# Nanobody variants against an archaeal iron-sulfur cluster assembly protein

A leucine just beyond a glycine-rich stretch marked the site on the target, the iron-sulfur cluster assembly accessory protein of a Thermoplasmata archaeon. All three binding loops (CDRs) of the starting nanobody met at this residue.

Target sequence: MVTIEVTPSAREQVLKIMEKQGKPDSALRLYVQGGGCSGLSYGMSFDKLETGDEVAYREDGLTVVVDHASAPLLEGLKVDFLMGLEESGFKIYNPNAKETCSCGKSFSA

Starting nanobody: QWQLVESGGGLVQAGGSLRLSCTASGFTLRHFLLGWYRQTAGNEREWVAFISYVNGTLYADSVKGRFTISRDNAKNTVYLQMNSLKPEDTAVYYCAAHDVKGSTIGVPAKAYWGQGTPVTVSS

Computed backbone of the complex, before any changes:
């Protein structure tokens, strides 16, 4: 079973978006898009649970699902929502990112 | 500066095996989602295998059961073990390190690419 963390800000933002889209009872589906020229990205959609889905998170009115094929690549990720001048939107974090401290890596050789 | 350097490609007979390696310098692969891709002349680069920072793996259907991706964080290296090779596997193979830290959903992750290693499988 895959486990994903969702921050309170991300949960609140997802629920607002689902309500505005008329889909308040939907699940948030996370998946990996990859292959070909585009490389790798994460995606999200709002839809119903389907056979083969795994429930990765369920708290306070939000259910997050992943399909079985994508689950190994999504294990242990954290979803946050950030508003910033250069970056805004839903962010995916690797839990080990805190251990590598971006300060030390921001001065690339 | 950073580098990804592939090795282990070459000419092999159908049914044979090769082990590709890709080693990073100038940055650490530990927290990256790593992948192998391949490209034949006149075609788009296609994904072959991914391995996550927690060793979750995913394979393209065309290689499932024959290829194994693995990583060795201590050696800063990702591997592709290719068994039961077929002429259809002939391609230039590229490794990639996808920086998934802080990726925005819907936006491709920044990627570091190797220069590629040619693999030829003769019948």
């Amino acid at each position: 079973m895959v486990t994903i963390e969702v921050t309170p800000s991300a949960r609140e933002q997802v629920l607002k978006i689902m309500e505005k889209q008329g889909k308040p009872d939907s699940a948030l589906r996370l998946y990996v898009q990859g292959g070909g020229c585009s490389g790798l990205s994460y995606g999200m959609s709002f839809d119903k649970l389907e056979t083969g889905d795994e429930v990765a998170y369920r708290e306070d009115g939000l259910t997050v699902v992943v399909d079985h094929a994508s689950a190994p690549l999504l294990e242990g990720l954290k979803v946050d929502f950030l508003m910033g001048l250069e970056e805004s939107g839903f962010k995916i974090y690797n839990p080990n990112a805190k251990e590598t401290c971006s300060c030390g890596k921001s001065f690339s050789a | 500066q950073w580098q990804l350097v592939e090795s282990g490609g070459g000419l092999v007979q159908a049914g044979g095996s090769l082990r590709l390696s890709c080693t990073a310098s100038g940055f650490t692969l530990r927290h990256f989602l790593l992948g192998w891709y391949r490209q034949t002349a006149g075609n788009e680069r296609e994904w072959v295998a991914f391995i996550s920072y927690v060793n979750g793996t995913l394979y393209a259907d065309s290689v499932k059961g024959r290829f194994t991706i693995s990583r060795d964080n201590a050696k800063n290296t990702v591997y592709l073990q290719m068994n039961s090779l077929k002429p259809e596997d002939t391609a230039v193979y590229y490794c990639a390190a996808h920086d998934v830290k802080g990726s925005t959903i819907g936006v491709p992750a920044k990627a570091y690419w190797g220069q590629g290693t040619p693999v030829t499988v003769s019948s």

Numbering ran sequentially along each chain, without an antibody scheme. The leucine, target L40, lay against binder L33, F50 and H98. CDR2 covered target L73, while CDR3 formed backbone hydrogen bonds with target L40, Y42, F90 and I92. Every structure and effect on binding described here was computed, and is best taken as a plausible estimate rather than a measurement. Each round compared a mutated nanobody with the parent sequence, the best design up to that point.

Round 1. Two CDR2 mutations came together, S to L at position 52 and G to L at position 56. The serine had rested against target L73, and the glycine had grazed target P72 and L73. Predicted binding was reduced, and the nanobody could not be placed reliably. There may have been too little room for two leucines beside this helix.

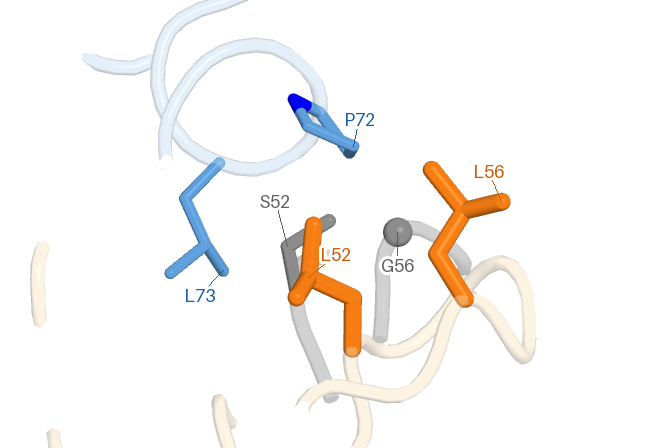
S to L at position 52 and G to L at position 56, with old side chains in gray, new ones in orange, and target P72 and L73 in blue. Throughout, dashed lines are the polar contacts of just the one model drawn; some don't hold up in repeat predictions, and the text doesn't count them.

Round 2. In CDR3, G to I at position 102 accompanied G to L at position 106. The glycines had made backbone hydrogen bonds with target I92 and Y42, respectively. The result was a predicted loss, with no dependable model of the complex. Added bulk at one or both positions may have disturbed the backbone pairing.

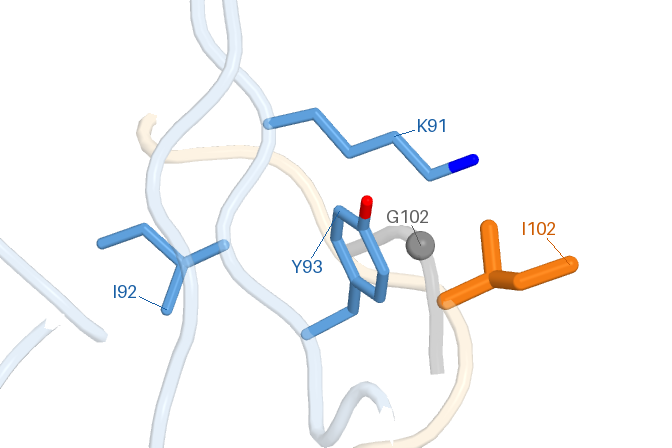
G to I at position 102, beside target K91, I92 and Y93.

Round 3. The mutation V to H at position 54 replaced a CDR2 valine that lay against target E75. Predicted binding improved, and the variant became the parent sequence. The histidine only brushed E75, while binder F50 gained contact with target Q33 and binder G102 lost its backbone bond to target I92. These shifts did not readily explain the gain.

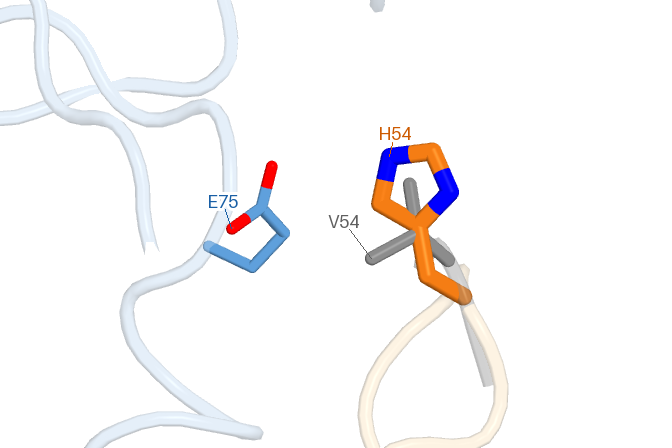
V to H at position 54, beside target E75.

Round 4. T to V at position 104 was paired with Y to K at position 112, both in CDR3. The threonine had hydrogen-bonded to target K91, and the tyrosine had skimmed target K105 and S106. The modelled interface deteriorated. The valine made only faint contact with target E87, F90 and K91, and the new lysine found no steady partner. Either loosening could have been responsible.

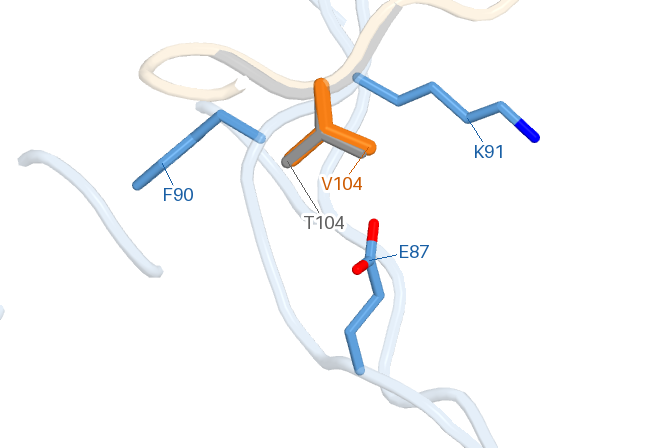
T to V at position 104, near target E87, F90 and K91.

Round 5. L to I at position 33, in CDR1, came with A to G at position 109, in CDR3. Both old residues had engaged target L40, the leucine by packing and the alanine by a backbone hydrogen bond. Predicted binding fell. Both contacts survived, but binder F50 parted from target Q33 and binder V100 from target Y42. Altered branching or a more flexible backbone may have unsettled these neighbours.

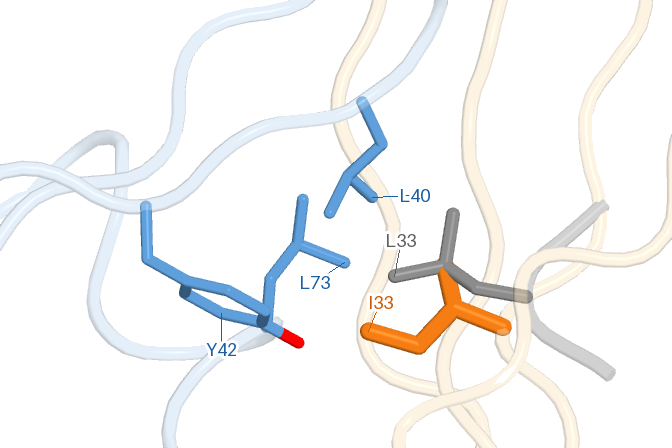
L to I at position 33, with target L40, Y42 and L73.

Round 6. S to T at position 103 added a methyl group to a CDR3 residue that touched target Y42 and paired with the backbone of target I92. Predicted binding was essentially unchanged, and the parent sequence was kept. Threonine preserved both interactions, suggesting that there was room for the methyl group.

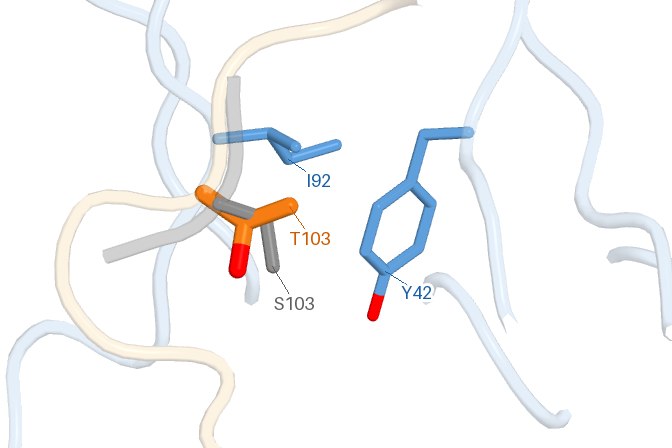
S to T at position 103, with target Y42 and I92.

Round 7. T to D at position 104 put a negative charge where threonine had hydrogen-bonded to target K91. A large predicted loss followed, and no reliable arrangement of the complex emerged. Although a nearby lysine might seem to invite aspartate, a carboxylate is costly to shield from water and may have suited the neighbourhood of target F90 poorly.

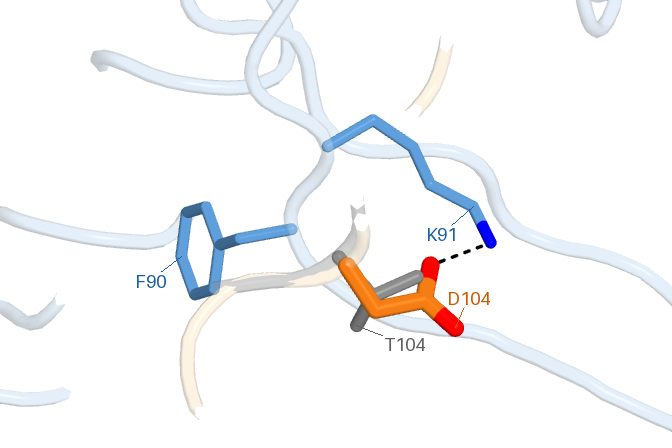
T to D at position 104, beside target F90 and K91.

Round 8. F to W at position 50 enlarged a CDR2 ring seated among target V32, Q33, G34, L40 and L73. The modelled interface worsened. Tryptophan kept the other partners, but both it and binder W47 lost contact with target G34. The larger ring may have displaced the glycine-rich stretch, at a cost that new backbone bonds elsewhere did not repay.

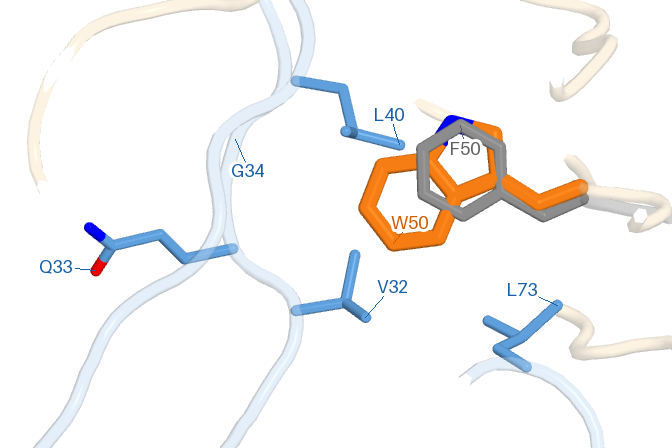
F to W at position 50, among target V32, Q33, G34, L40 and L73.

Round 9. G to I at position 102 was tried alone, where the parent's glycine lightly touched target K91, I92 and Y93. It brought a predicted gain and was carried forward. Isoleucine settled against target Y93, probably covering aromatic surface that glycine could not reach. This cast suspicion on the leucine at position 106 in round 2, although the parent sequence had since changed.

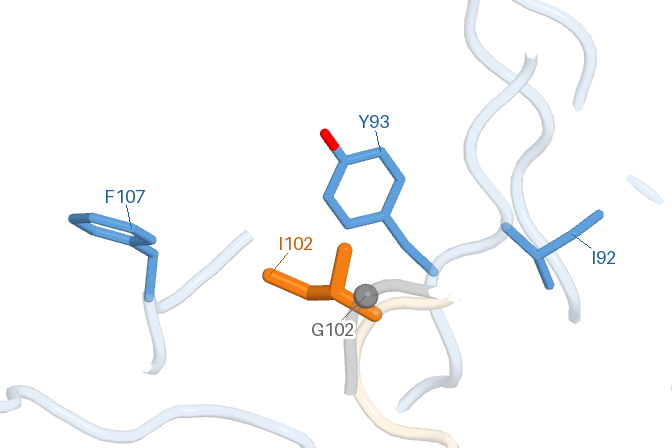
G to I at position 102, with target I92, Y93 and F107.

Round 10. H to L at position 98 was combined with A to G at position 109. These CDR3 residues had met target L40 through packing and a backbone bond, respectively. Predicted binding was sharply reduced. Both interactions persisted, but binder F50 lost target Q33, and framework W113 of the binder lost target G39. As in round 5, glycine may have loosened the loop, though its effect was not isolated.

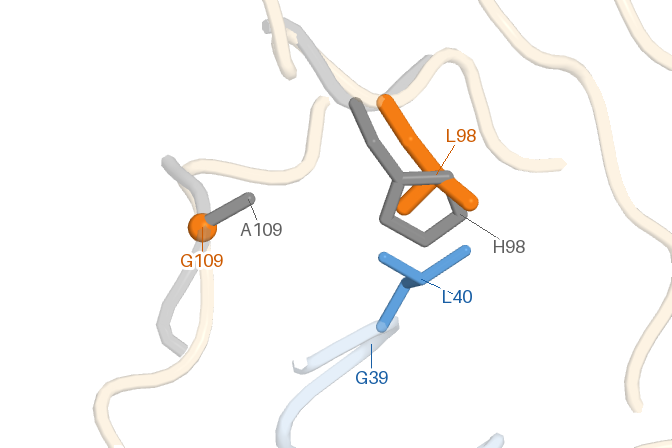
H to L at position 98 and A to G at position 109, beside target G39 and L40.

Round 11. L to Y at position 33 introduced an aromatic ring where leucine had touched target L40. The prediction hardly moved, so the leucine stayed. Tyrosine contacted target L40 and L73 and hydrogen-bonded to the backbone of the latter. The new bond may merely have offset the cost of removing water from the hydroxyl group.

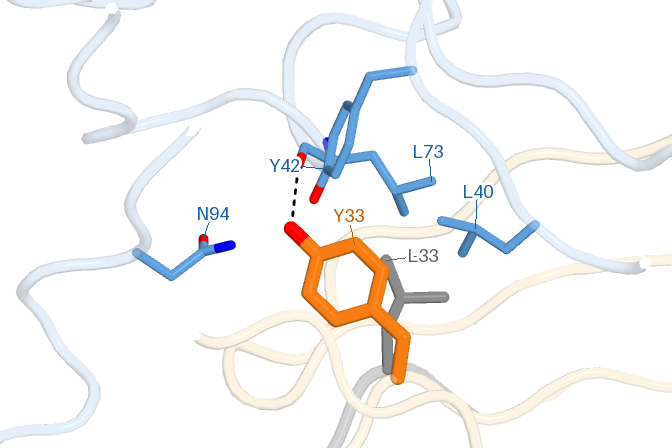
L to Y at position 33, among target L40, Y42, L73 and N94.

Round 12. H to L at position 98, on its own, replaced the histidine lying against target L40. Predicted binding held level, and the mutation was not retained. Leucine made the same contact, so packing seemed to matter more here than polarity. By inference, the loss in round 10 arose from glycine at position 109, alone or in combination with this leucine.

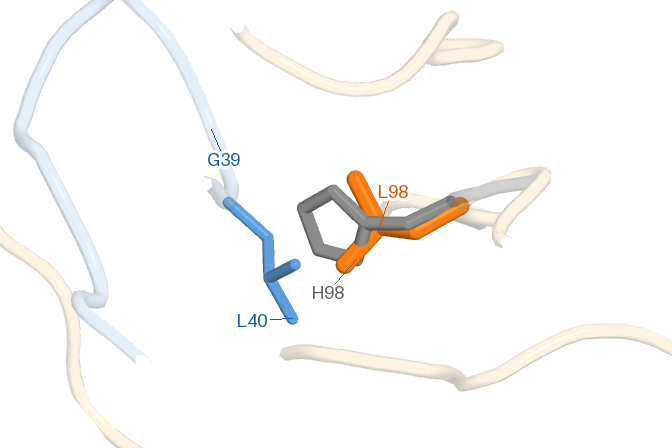
H to L at position 98, beside target G39 and L40.

Round 13. S to T at position 103 returned, now next to binder I102, with the serine still touching target Y42 and bonded to the backbone of target I92. This time the modelled interface improved, giving a new parent sequence. The contacts stayed the same and offered no explanation. Adjacent beta-branched residues, which favor an extended backbone, may have steadied the loop.

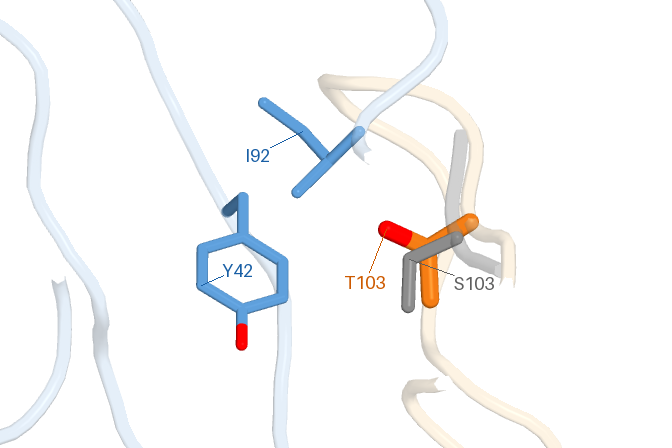
S to T at position 103, next to target Y42 and I92.

Round 14. K to H at position 101 and A to F at position 109 altered CDR3 residues whose backbones bonded to target N94 and L40, respectively. Together they produced a predicted loss. Both bonds remained, the histidine reached target A97 and K98, and the phenylalanine met target L40, S41 and Y42. However, binder L33 lost target L40, so the phenyl ring may have crowded existing packing, though the histidine could also have contributed.

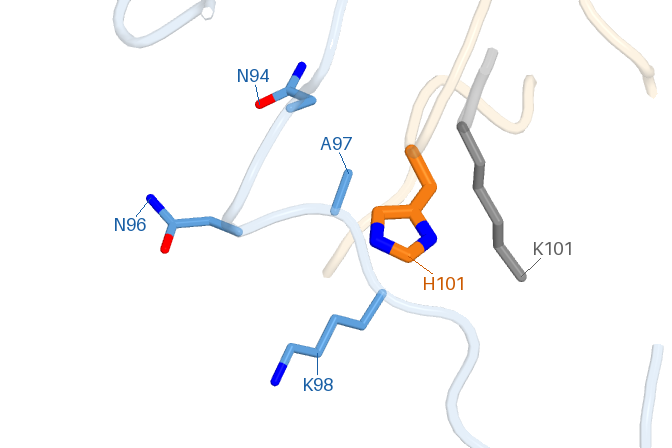
K to H at position 101, near target N94, N96, A97 and K98.

Round 15. I to V at position 105 shortened a CDR3 side chain nestled among target Y42, G43, M44, F90 and I92. There was no clear predicted gain or loss, and isoleucine was kept. Valine gave up target Y42 but retained the rest, including the backbone bond to target F90. This largely hydrophobic pocket apparently accepted either branched residue.

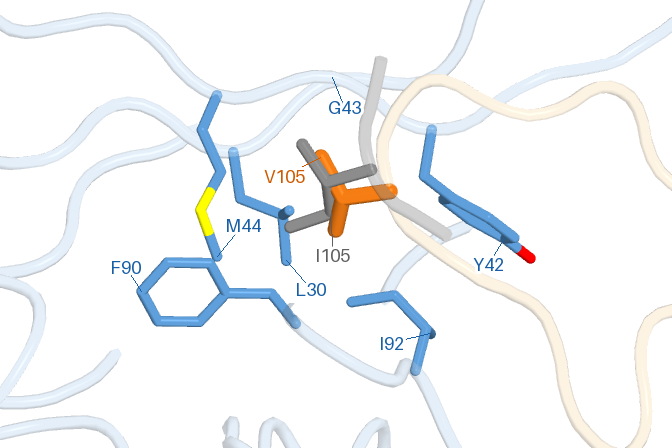
I to V at position 105, among target L30, Y42, G43, M44, F90 and I92.

Round 16. T to W at position 104 exchanged the hydrogen-bonding partner of target K91 for a large aromatic residue. Predicted binding remained about the same, leaving the parent sequence in place. Tryptophan spread across target L82, S88, G89, F90 and K91, and this broader packing may have compensated for the missing bond.

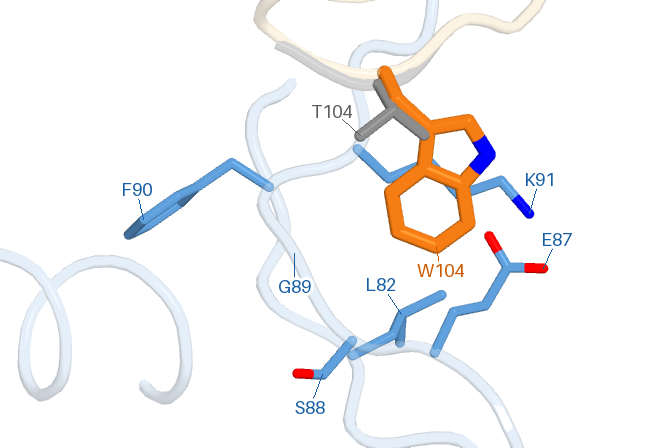
T to W at position 104, with target L82, E87, S88, G89, F90 and K91.

Round 17. G to A at position 56 added a methyl group where CDR2 only just reached target P72 and L73. The predicted effect was neutral, and glycine remained. Alanine sat more closely against both residues, but perhaps buried too little surface to matter.

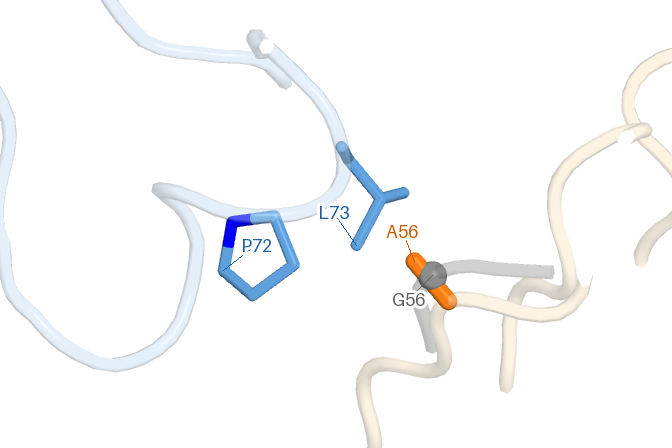
G to A at position 56, beside target P72 and L73.

Round 18. Y to T at position 53 was joined by H to V at position 54, which restored the starting residue there. The tyrosine had hydrogen-bonded to target N94 and lain against it and target N96, while the histidine had brushed target E75. Predicted binding improved, and both mutations were kept. Threonine contacted target N96 and A97, and valine now met N96 too. The smaller residue at position 53 may have let CDR2 settle toward this helix, but neither mutation could be credited alone.

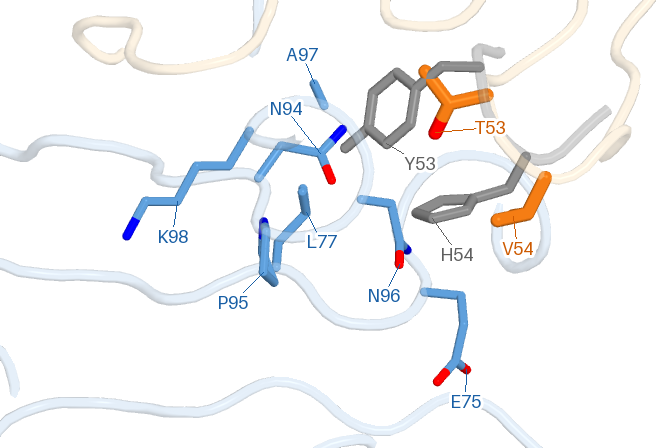
Y to T at position 53 and H to V at position 54, near target E75, N94, N96 and A97.

The design from round 18 was the best overall, with a confidently modelled interface and a large predicted gain over the start. It differed from the starting nanobody by Y to T at position 53, G to I at position 102 and S to T at position 103.

Final nanobody: QWQLVESGGGLVQAGGSLRLSCTASGFTLRHFLLGWYRQTAGNEREWVAFISTVNGTLYADSVKGRFTISRDNAKNTVYLQMNSLKPEDTAVYYCAAHDVKITTIGVPAKAYWGQGTPVTVSS

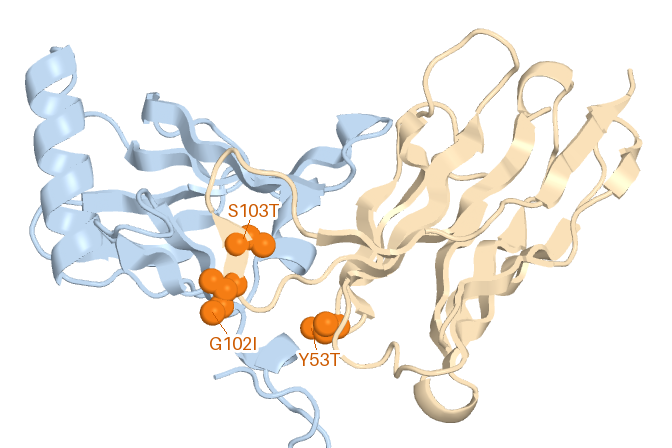
The whole final complex, with the target in pale blue, the binder in pale orange and the side chains that differ from the start as orange spheres.

The predictions favored a binder whose CDR3 ran along the target's strands, with binder positions 101, 103, 105, 106 and 109 making backbone bonds to target N94, I92, F90, Y42 and L40, respectively. Beta-branched side chains suited the middle of this loop: isoleucine at 102 against target Y93, threonine beside it at 103, and isoleucine or valine at 105 in the hydrophobic pocket. Position 104 accepted either a hydrogen-bonding threonine or a broadly packing tryptophan.

Around target L40, the models favored phenylalanine at binder position 50 and allowed leucine or tyrosine at 33 and histidine or leucine at 98. Small residues suited the approach to target L73, with serine at binder position 52 and glycine or alanine at 56. Threonine at 53 and valine at 54 were favored as a pair beside target N96.

The clearest choices to avoid were aspartate at 104 and tryptophan at 50. Paired mutations also argued, less directly, against leucines at 52 and 56, bulk in place of glycine at 106, and glycine or phenylalanine in place of alanine at 109. Extra contacts alone did not ensure a predicted gain, particularly when they came at the expense of packing around target L40 and the glycine-rich stretch.